Engineer: The target is a YceI family protein from Betaproteobacteria. Its site takes in the N-terminal strand, nearby strands and adjoining loops. Our binder is an antibody Fv, numbered sequentially along each chain.

Target: MQLKTKATVLGARHFNDVVDGTKHDFTKIHVVMPVSTNSGAEVGFNTQTINFGTAAEFEKLKNLPFPVEAELDIELTTKGMVCHGFKHIGKAELKVAA

Starting Fv: VH: EVQLVQSGAEVKKPGSSVKVSCKASGYSFRDGSISWVRQAPGQGLEWMGEIIIIFDHTYYAQKFQGRVTITADESTSTAYMELSSLRSEDTAVYYCARLVFDIMAFAYWGQGTLVTVSS VL: NFMLTQPHSVSESPGKTVTISCTRSSGSIEDYGVQWYQQRPGSAPTTVIYRDDERPSGVPDRFSGSIDSSSNSASLTISGLKTEDEADYYCQSSDSSQNVRVFGGGTKLTVL

Predicted structure:
């Protein structure tokens, strides 16, 4: 399933190395997920770490003024959520959803 | 323990609507999605649509587009499926199923709701 | 608009091995993963395989899944067949370019 969503992104990390004979080459983004206040079961922030391409993609992110608001192209896959597109909108302020 | 408990069986006339509920418990309702899957008597499973709770985003199978509405109420941890303009061929057992994002599979199913459409 | 094709029925004796196929009509079967569900009469489906070859907790290791890229198909293999394995089996996959989930037509397994 694919969707576009606006989200607050707290930061990013990358890794490009061989561990135990396996190549790892990725960028991950730390995304604030929507929080419901209607249930009374959640407070604060809910976060997910989402794959955003290879380690090369980190160059697009490393100098952004995190936390940022971004429009994300997300695919829900059998391997979890994957981000295929990251459009920086602006600087974010962290607020608990109303 | 995770449970999906559906509303009871319904008998409907052609041209009417039905709304089936699916109450979730034993997990964070925002964790995953709820799909609706129906099974006509003696037939296979047919995917109708899905709501991704955390994004409040819905998807519908093209066959049901315009007749089905899927919603969720987070305050009661309940998903709903409404099917309008009922026909006799809509007679089926309607299941809700939770897709768990970690495994991306329908790991939990409701008990099913029989909807009978007869004149 | 893809389909998953399964045989209508299969049968085998207790203690033997059966394989149920699931062929995808378009798009690569490797790209979206395949789940397998078991449904006994009068009951809701339960998951026996997810992500091609992984078993949920509580599913016996005699259930296994595999992918064959060359035939664009998935397989559910049940070894050491027991009478309790008699059920309908459905494969399921997705297509995120079309935002759809699709079930196979189902396979009735009879254990004689």
């Amino acid at each position: 399933m694919q969707l576009k969503t606006k989200a607050t992104v707290l930061g990013a990390r990358h890794f490009n190395d061989v561990v135990d004979g396996t190549k790892h080459d990725f960028t991950k983004i730390h995304v604030v997920m929507p929080v419901s206040t209607n249930s009374g079961a959640e407070v604060g922030f809910n976060t997910q770490t989402i794959n955003f391409g290879t380690a090369a993609e980190f160059e697009k992110l490393k100098n952004l003024p995190f936390p940022v608001e971004a429009e994300l192209d997300i695919e829900l896959t059998t391997k979890g959520m994957v981000c295929h597109g990251f459009k920086h909108i602006g600087k974010a302020e962290l607020k608990v959803a109303a | 323990e995770v449970q999906l408990v559906q509303s009871g069986a319904e008998v409907k006339k052609p041209g009417s609507s039905v709304k089936v509920s699916c109450k979730a418990s034993g997990y964070s309702f925002r964790d995953g999605s709820i799909s609706w899957v129906r099974q006509a008597p003696g037939q296979g499973l047919e995917w109708m649509g899905e709501i991704i709770i955390i994004f409040d985003h819905t998807y519908y199978a093209q066959k049901f587009q315009g007749r089905v509405t899927i919603t969720a109420d987070e305050s009661t941890s309940t998903a709903y499926m409404e099917l309008s303009s009922l026909r006799s061929e809509d007679t089926a057992v309607y299941y809700c199923a939770r897709l768990v994002f970690d495994i991306m599979a329908f790991a939990y199913w409701g008990q099913g709701t029989l909807v009978t459409v007869s004149s | 608009n893809f389909m998953l094709t399964q045989p209508h029925s299969v049968s085998e004796s207790p203690g033997k091995t059966v394989t149920i196929s699931c062929t995808r009509s378009s798009g690569s079967i490797e790209d979206y993963g395949v789940q397998w569900y078991q449904q006994r009469p009068g009951s809701a489906p339960t998951t026996v395989i997810y992500r091609d070859d992984e078993r949920p907790s509580g599913v016996p290791d005699r259930f296994s899944g595999s992918i064959d890229s060359s035939s664009n198909s998935a397989s559910l293999t049940i070894s050491g067949l027991k009478t309790e394995d008699e059920a309908d089996y459905y494969c399921q996959s997705s297509d995120s370019s079309q935002n759809v989930r699709v079930f196979g037509g189902g396979t009735k397994l009879t254990v004689l």

Analyst: All structures and outcomes here are predictions, with no measured affinities behind them. Each round is compared with the template, the best design so far. Binder residues are called heavy-chain or light-chain; the rest are the target's.

Engineer: What does heavy-chain R30F do?

Analyst: It is predicted to be beneficial and enters the template. In CDR-H1, arginine forms a salt bridge with target Glu42 and a hydrogen bond to the Pro34 backbone. Phenylalanine gives up both and lies against Met33, Pro34 and Val35, a nonpolar patch that probably suits the ring.

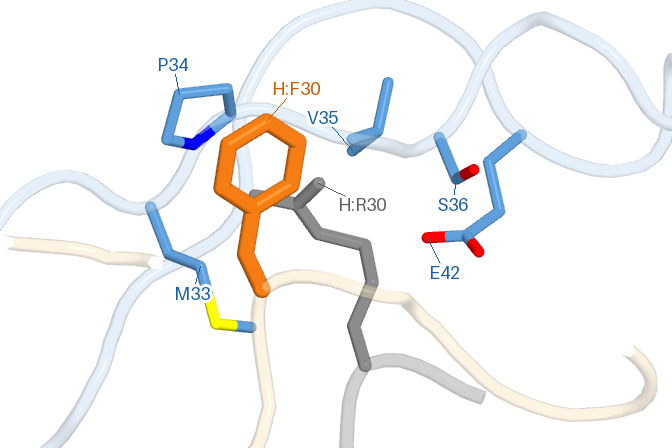
Heavy-chain R30F beside Met33, Pro34, Val35 and Glu42, with the old side chain gray, the new orange and target residues blue. In every panel, a dashed line is a polar contact in that particular model; a bond that most other predictions lack is treated as absent in the text.

Engineer: And heavy-chain F55T, in CDR-H2?

Analyst: It comes out far behind in the prediction. The ring reaches target Leu3, Thr5 and Ile74, whereas threonine reaches only Thr5, presumably leaving hydrophobic strand surface uncovered.

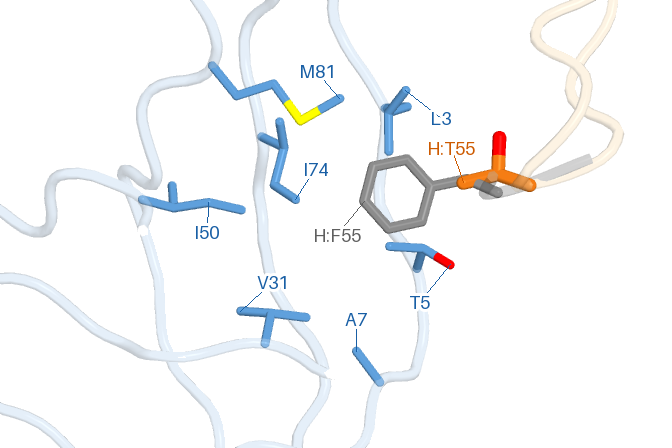
Heavy-chain F55T near target Leu3, Thr5 and Ile74.

Engineer: How about heavy-chain F101P/light-chain R101S?

Analyst: The pair is predicted to be strongly deleterious. In the template, the CDR-H3 phenylalanine touches target Leu76 and Met81, and the CDR-L3 arginine touches Met1. The variant cannot be placed reliably on the target, so its contacts are unknown, and neither replacement takes the blame alone.

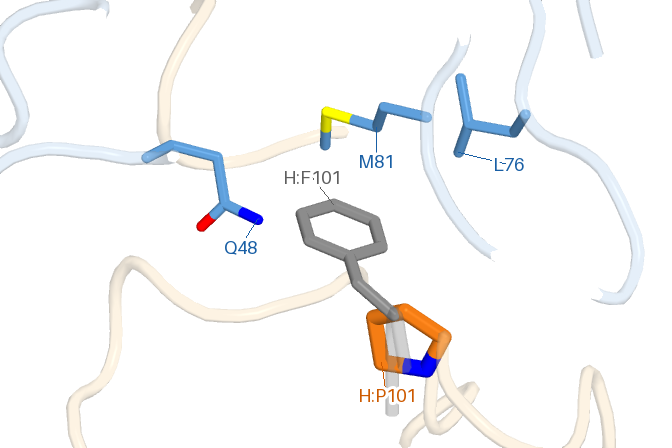
Heavy-chain F101P with target Gln48, Leu76 and Met81.

Engineer: What happens with heavy-chain I52V/light-chain S94L?

Analyst: This comes out ahead, and both are kept. The CDR-H2 isoleucine rests on target Leu76, while valine only grazes Leu3 and Leu76. The CDR-L3 leucine brushes Met1, where serine had no steady partner. Heavy-chain Tyr59 gains contact with Leu3, and heavy-chain Phe101 with Gln48, so the interface may settle differently, but the two contributions cannot be separated.

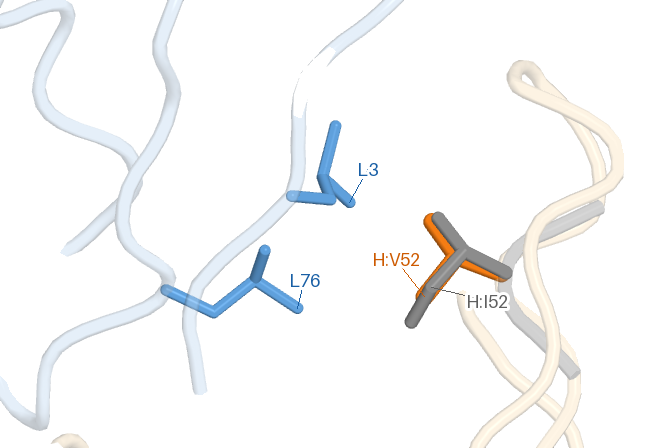
Heavy-chain I52V beside target Leu3 and Leu76.

Engineer: And heavy-chain H57M?

Analyst: It falls far behind the template. Both side chains touch target Leu3 from CDR-H2, which explains little. However, heavy-chain Tyr59 loses Leu3, and light-chain Ser96 loses hydrogen bonds with Met1 and Gln2, suggesting that histidine helps seat the N-terminal strand.

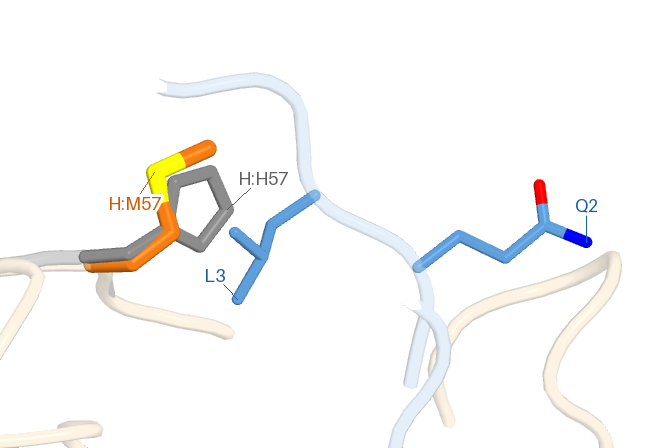
Heavy-chain H57M next to target Gln2 and Leu3.

Engineer: How does heavy-chain S28N fare in CDR-H1?

Analyst: It is predicted to be beneficial and is carried forward. Serine only skims the target loop. Asparagine hydrogen-bonds to the backbones of Pro34 and Ser36 and to the Ser36 side chain, and touches Val35. The heavy-chain Phe29 backbone also gains a bond to Ser36. The longer amide seems to reach polar groups that serine cannot.

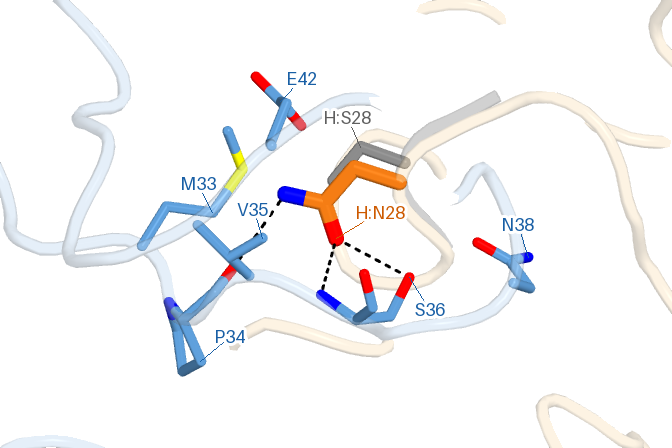
Heavy-chain S28N with target Pro34, Val35 and Ser36.

Engineer: What about heavy-chain Y59R?

Analyst: The prediction puts it far behind. This CDR-H2 tyrosine lies along target Met1, Gln2 and Leu3 and hydrogen-bonds to the Gln2 backbone. Arginine retains only Met1, and light-chain Ser96 loses its bonds to that strand. A flexible, charged side chain apparently cannot replace the flat ring and hydroxyl.

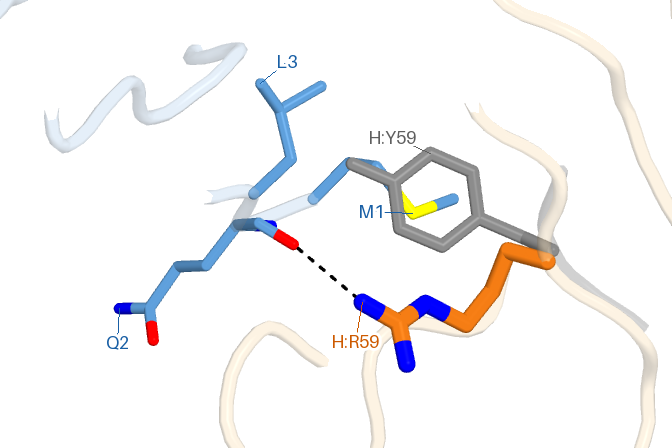
Heavy-chain Y59R alongside target Met1, Gln2 and Leu3.

Engineer: And heavy-chain F30L/light-chain N99G?

Analyst: Together they are predicted to be strongly deleterious. Phenylalanine spans target Met33 through Ser36, but leucine meets only Pro34. In CDR-L3, glycine loses asparagine's hydrogen bond to the Gln2 backbone and hardly reaches Met1. Either loss could matter.

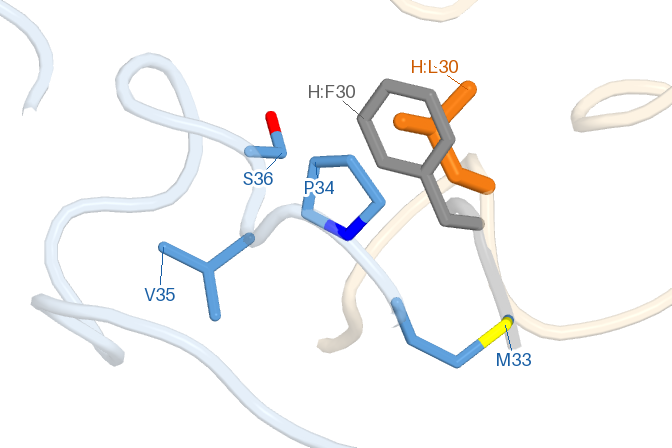
Heavy-chain F30L beside target Met33 through Ser36.

Engineer: What does light-chain G33N do in CDR-L1?

Analyst: It comes out behind. Glycine scarcely meets target Thr78, whereas asparagine contacts Thr78 and Lys79 and adds a backbone hydrogen bond. Meanwhile, heavy-chain Met104 loses Leu76 and Thr77, and light-chain Tyr32 loses its bond to Thr78. The added contacts may displace more useful ones.

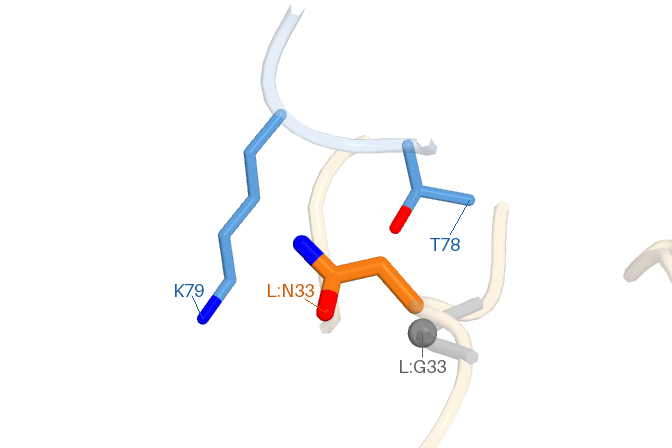
Light-chain G33N near target Thr78 and Lys79.

Engineer: How about heavy-chain D31N/F101W?

Analyst: That lands far behind in the prediction. In CDR-H1, asparagine keeps target Met33 but lacks aspartate's hydrogen bond to Gln48. Tryptophan touches Gln48 and Met81, as phenylalanine does, while heavy-chain Ile54 loses Gln48. The missing charge, the larger ring or both could be responsible.

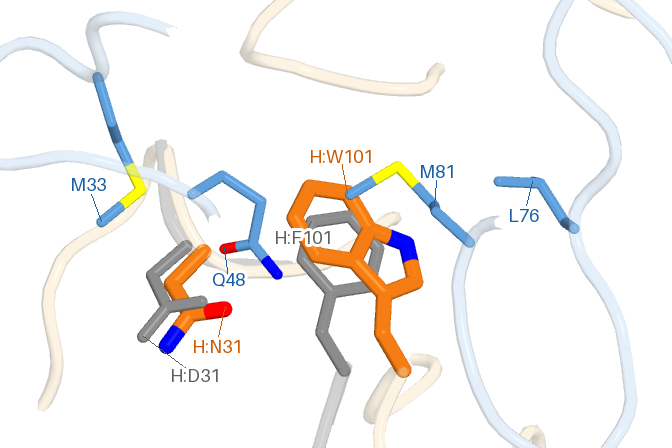
Heavy-chain D31N/F101W with target Met33, Gln48 and Met81.

Engineer: And light-chain Q35Y?

Analyst: It is predicted to be neutral, so the template stays. Tyrosine rests against target Thr78, which the CDR-L1 glutamine only grazes, but heavy-chain Met104 loses Thr77. The changes may cancel.

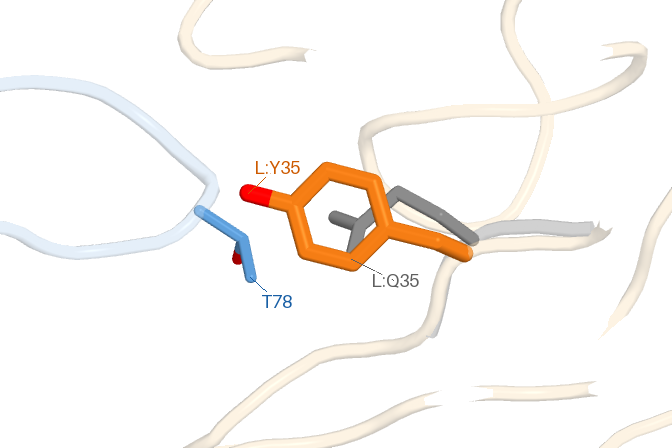
Light-chain Q35Y beside target Thr78.

Engineer: What if heavy-chain F30R restores the starting residue?

Analyst: The reversal is predicted to be deleterious. Arginine bonds to the target's Pro34 backbone again but lacks the ring's contacts with Val35 and Ser36. Heavy-chain Asn28 and heavy-chain Phe29 also lose hydrogen bonding to Ser36, so the ring may support its neighbours.

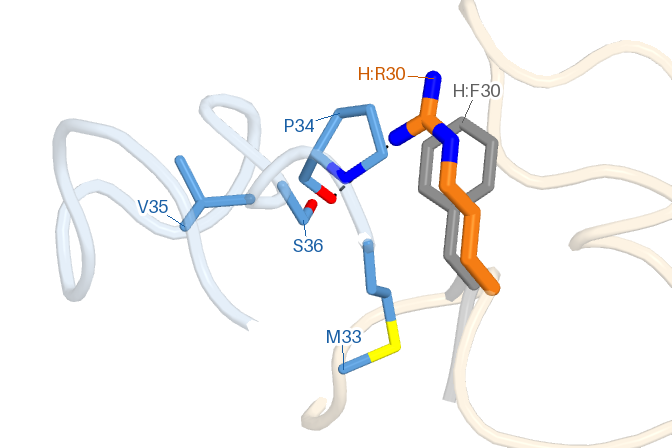
Heavy-chain F30R near target Met33 through Ser36.

Engineer: How does heavy-chain F101V do?

Analyst: It comes out far behind. Valine keeps target Met81 but falls short of Gln48, which also loses heavy-chain Asp31 and heavy-chain Ile54 as partners. This single replacement suggests that phenylalanine organizes the cluster around Gln48.

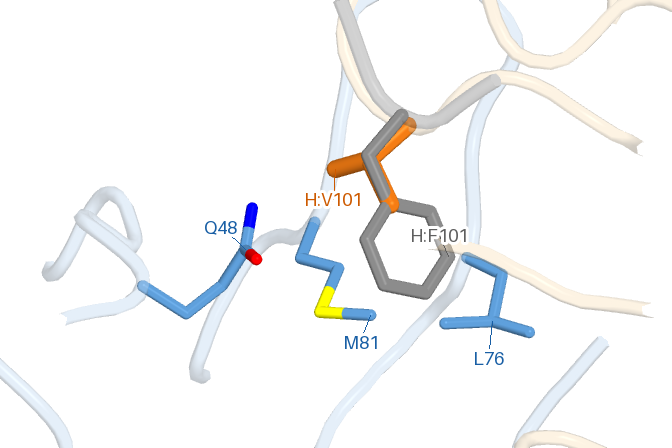
Heavy-chain F101V with target Gln48, Leu76 and Met81.

Engineer: And heavy-chain Y27Q/V52F?

Analyst: The pair is predicted to be deleterious. Glutamine loses tyrosine's faint contacts with target Ser36 and Ser39. Phenylalanine reaches Met1 and meets Leu76 more fully than valine, but heavy-chain Phe30 loses Val35 and heavy-chain Ile54 loses Gln48. Crowding is plausible, though this round does not isolate it.

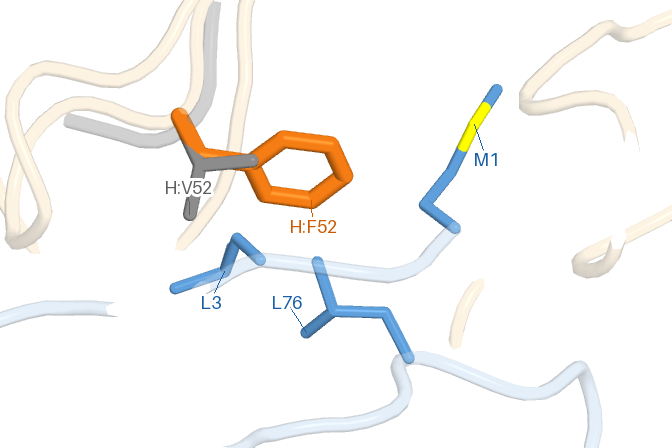
Heavy-chain V52F among target Met1, Leu3 and Leu76.

Engineer: What about heavy-chain F29P/F30Y?

Analyst: It comes out behind in the prediction. Proline has no backbone NH, and the backbone bond to target Ser36 disappears. Tyrosine keeps Met33 and Pro34 but loses Val35 and Ser36. Either replacement might disturb how the loops meet.

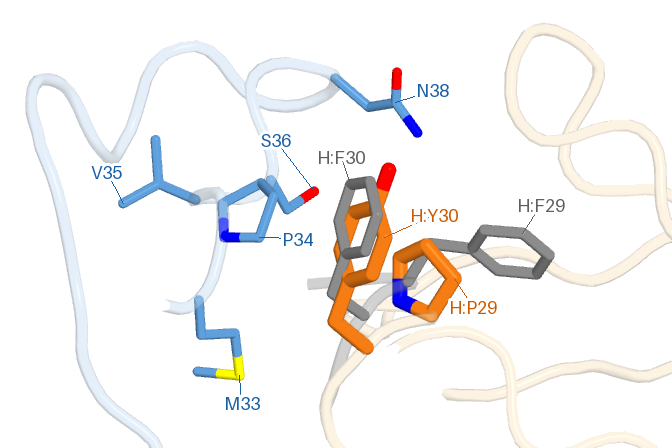
Heavy-chain F29P/F30Y beside target Met33 through Ser36 and Asn38.

Engineer: And light-chain V100A, in CDR-L3?

Analyst: The predicted effect is neutral, and it is not adopted. Both side chains merely brush target Met1. Light-chain Ser96 loses hydrogen bonds with Met1, Gln2 and Glu75 at no evident cost, so its lost bonds alone probably do not explain the earlier setbacks.

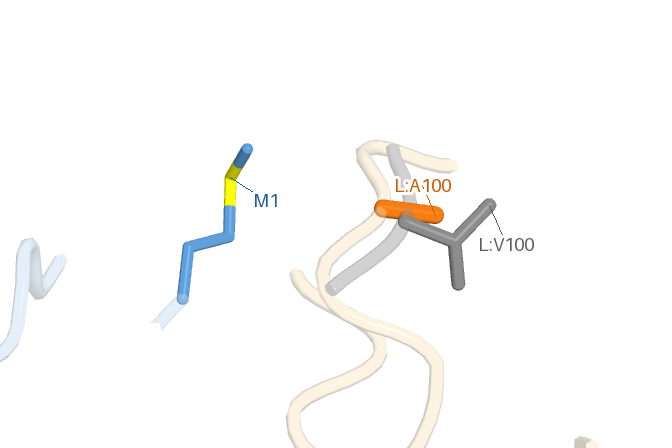
Light-chain V100A near target Met1.

Engineer: What does heavy-chain N28M do?

Analyst: It is predicted to be strongly deleterious. Methionine touches target Glu42 but forfeits asparagine's hydrogen bonds to Pro34 and Ser36, and the heavy-chain Phe29 bond goes too. Since serine also trails asparagine, this position seems to need both reach and polarity.

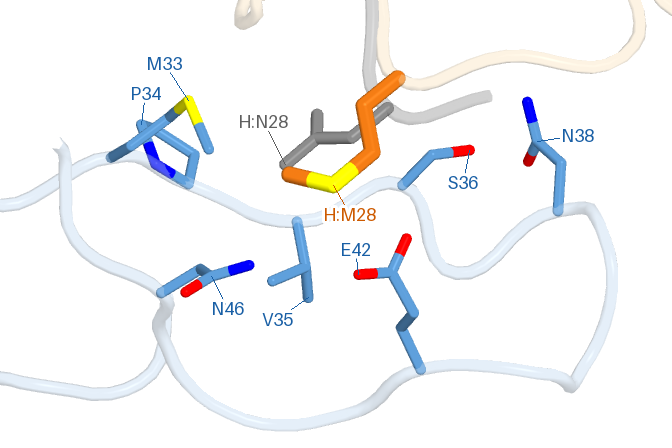
Heavy-chain N28M with target Pro34, Ser36 and Glu42.

Engineer: Which design is best overall?

Analyst: The one with heavy-chain S28N/R30F/I52V and light-chain S94L. It comes out far ahead of the start, with a confidently predicted interface.

Final Fv: VH: EVQLVQSGAEVKKPGSSVKVSCKASGYNFFDGSISWVRQAPGQGLEWMGEIVIIFDHTYYAQKFQGRVTITADESTSTAYMELSSLRSEDTAVYYCARLVFDIMAFAYWGQGTLVTVSS VL: NFMLTQPHSVSESPGKTVTISCTRSSGSIEDYGVQWYQQRPGSAPTTVIYRDDERPSGVPDRFSGSIDSSSNSASLTISGLKTEDEADYYCQSLDSSQNVRVFGGGTKLTVL

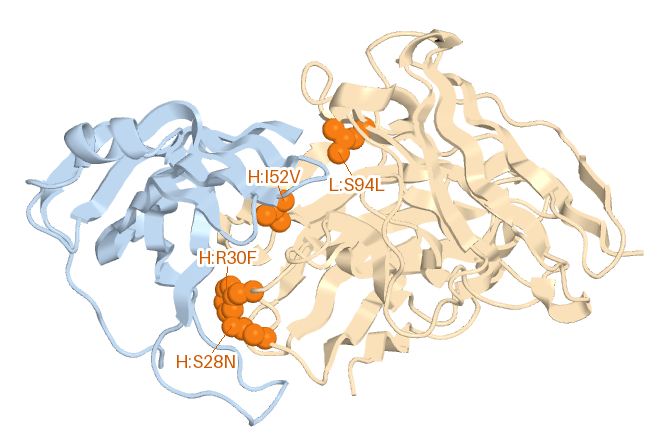
The final complex, with the target pale blue, the binder pale orange and side chains that differ from the start as orange spheres.

Engineer: So what does this target want from a binder?

Analyst: At the target's Met33 to Ser36 stretch, the predictions favor the hydrogen-bonding amide of heavy-chain Asn28 beside the nonpolar ring of heavy-chain Phe30. Along the N-terminal strand, they favor rings at heavy-chain positions 55, 57 and 59: phenylalanine, histidine and tyrosine, respectively. Against Gln48 and Met81, they favor heavy-chain Phe101. Valine at heavy-chain position 52 looks suitable, though the evidence comes only from paired replacements.

They disfavor exchanging those rings for small or flexible side chains, or that amide for a nonpolar group. Larger light-chain residues near target Thr78 bring no predicted gain, so weigh each new contact against those it displaces.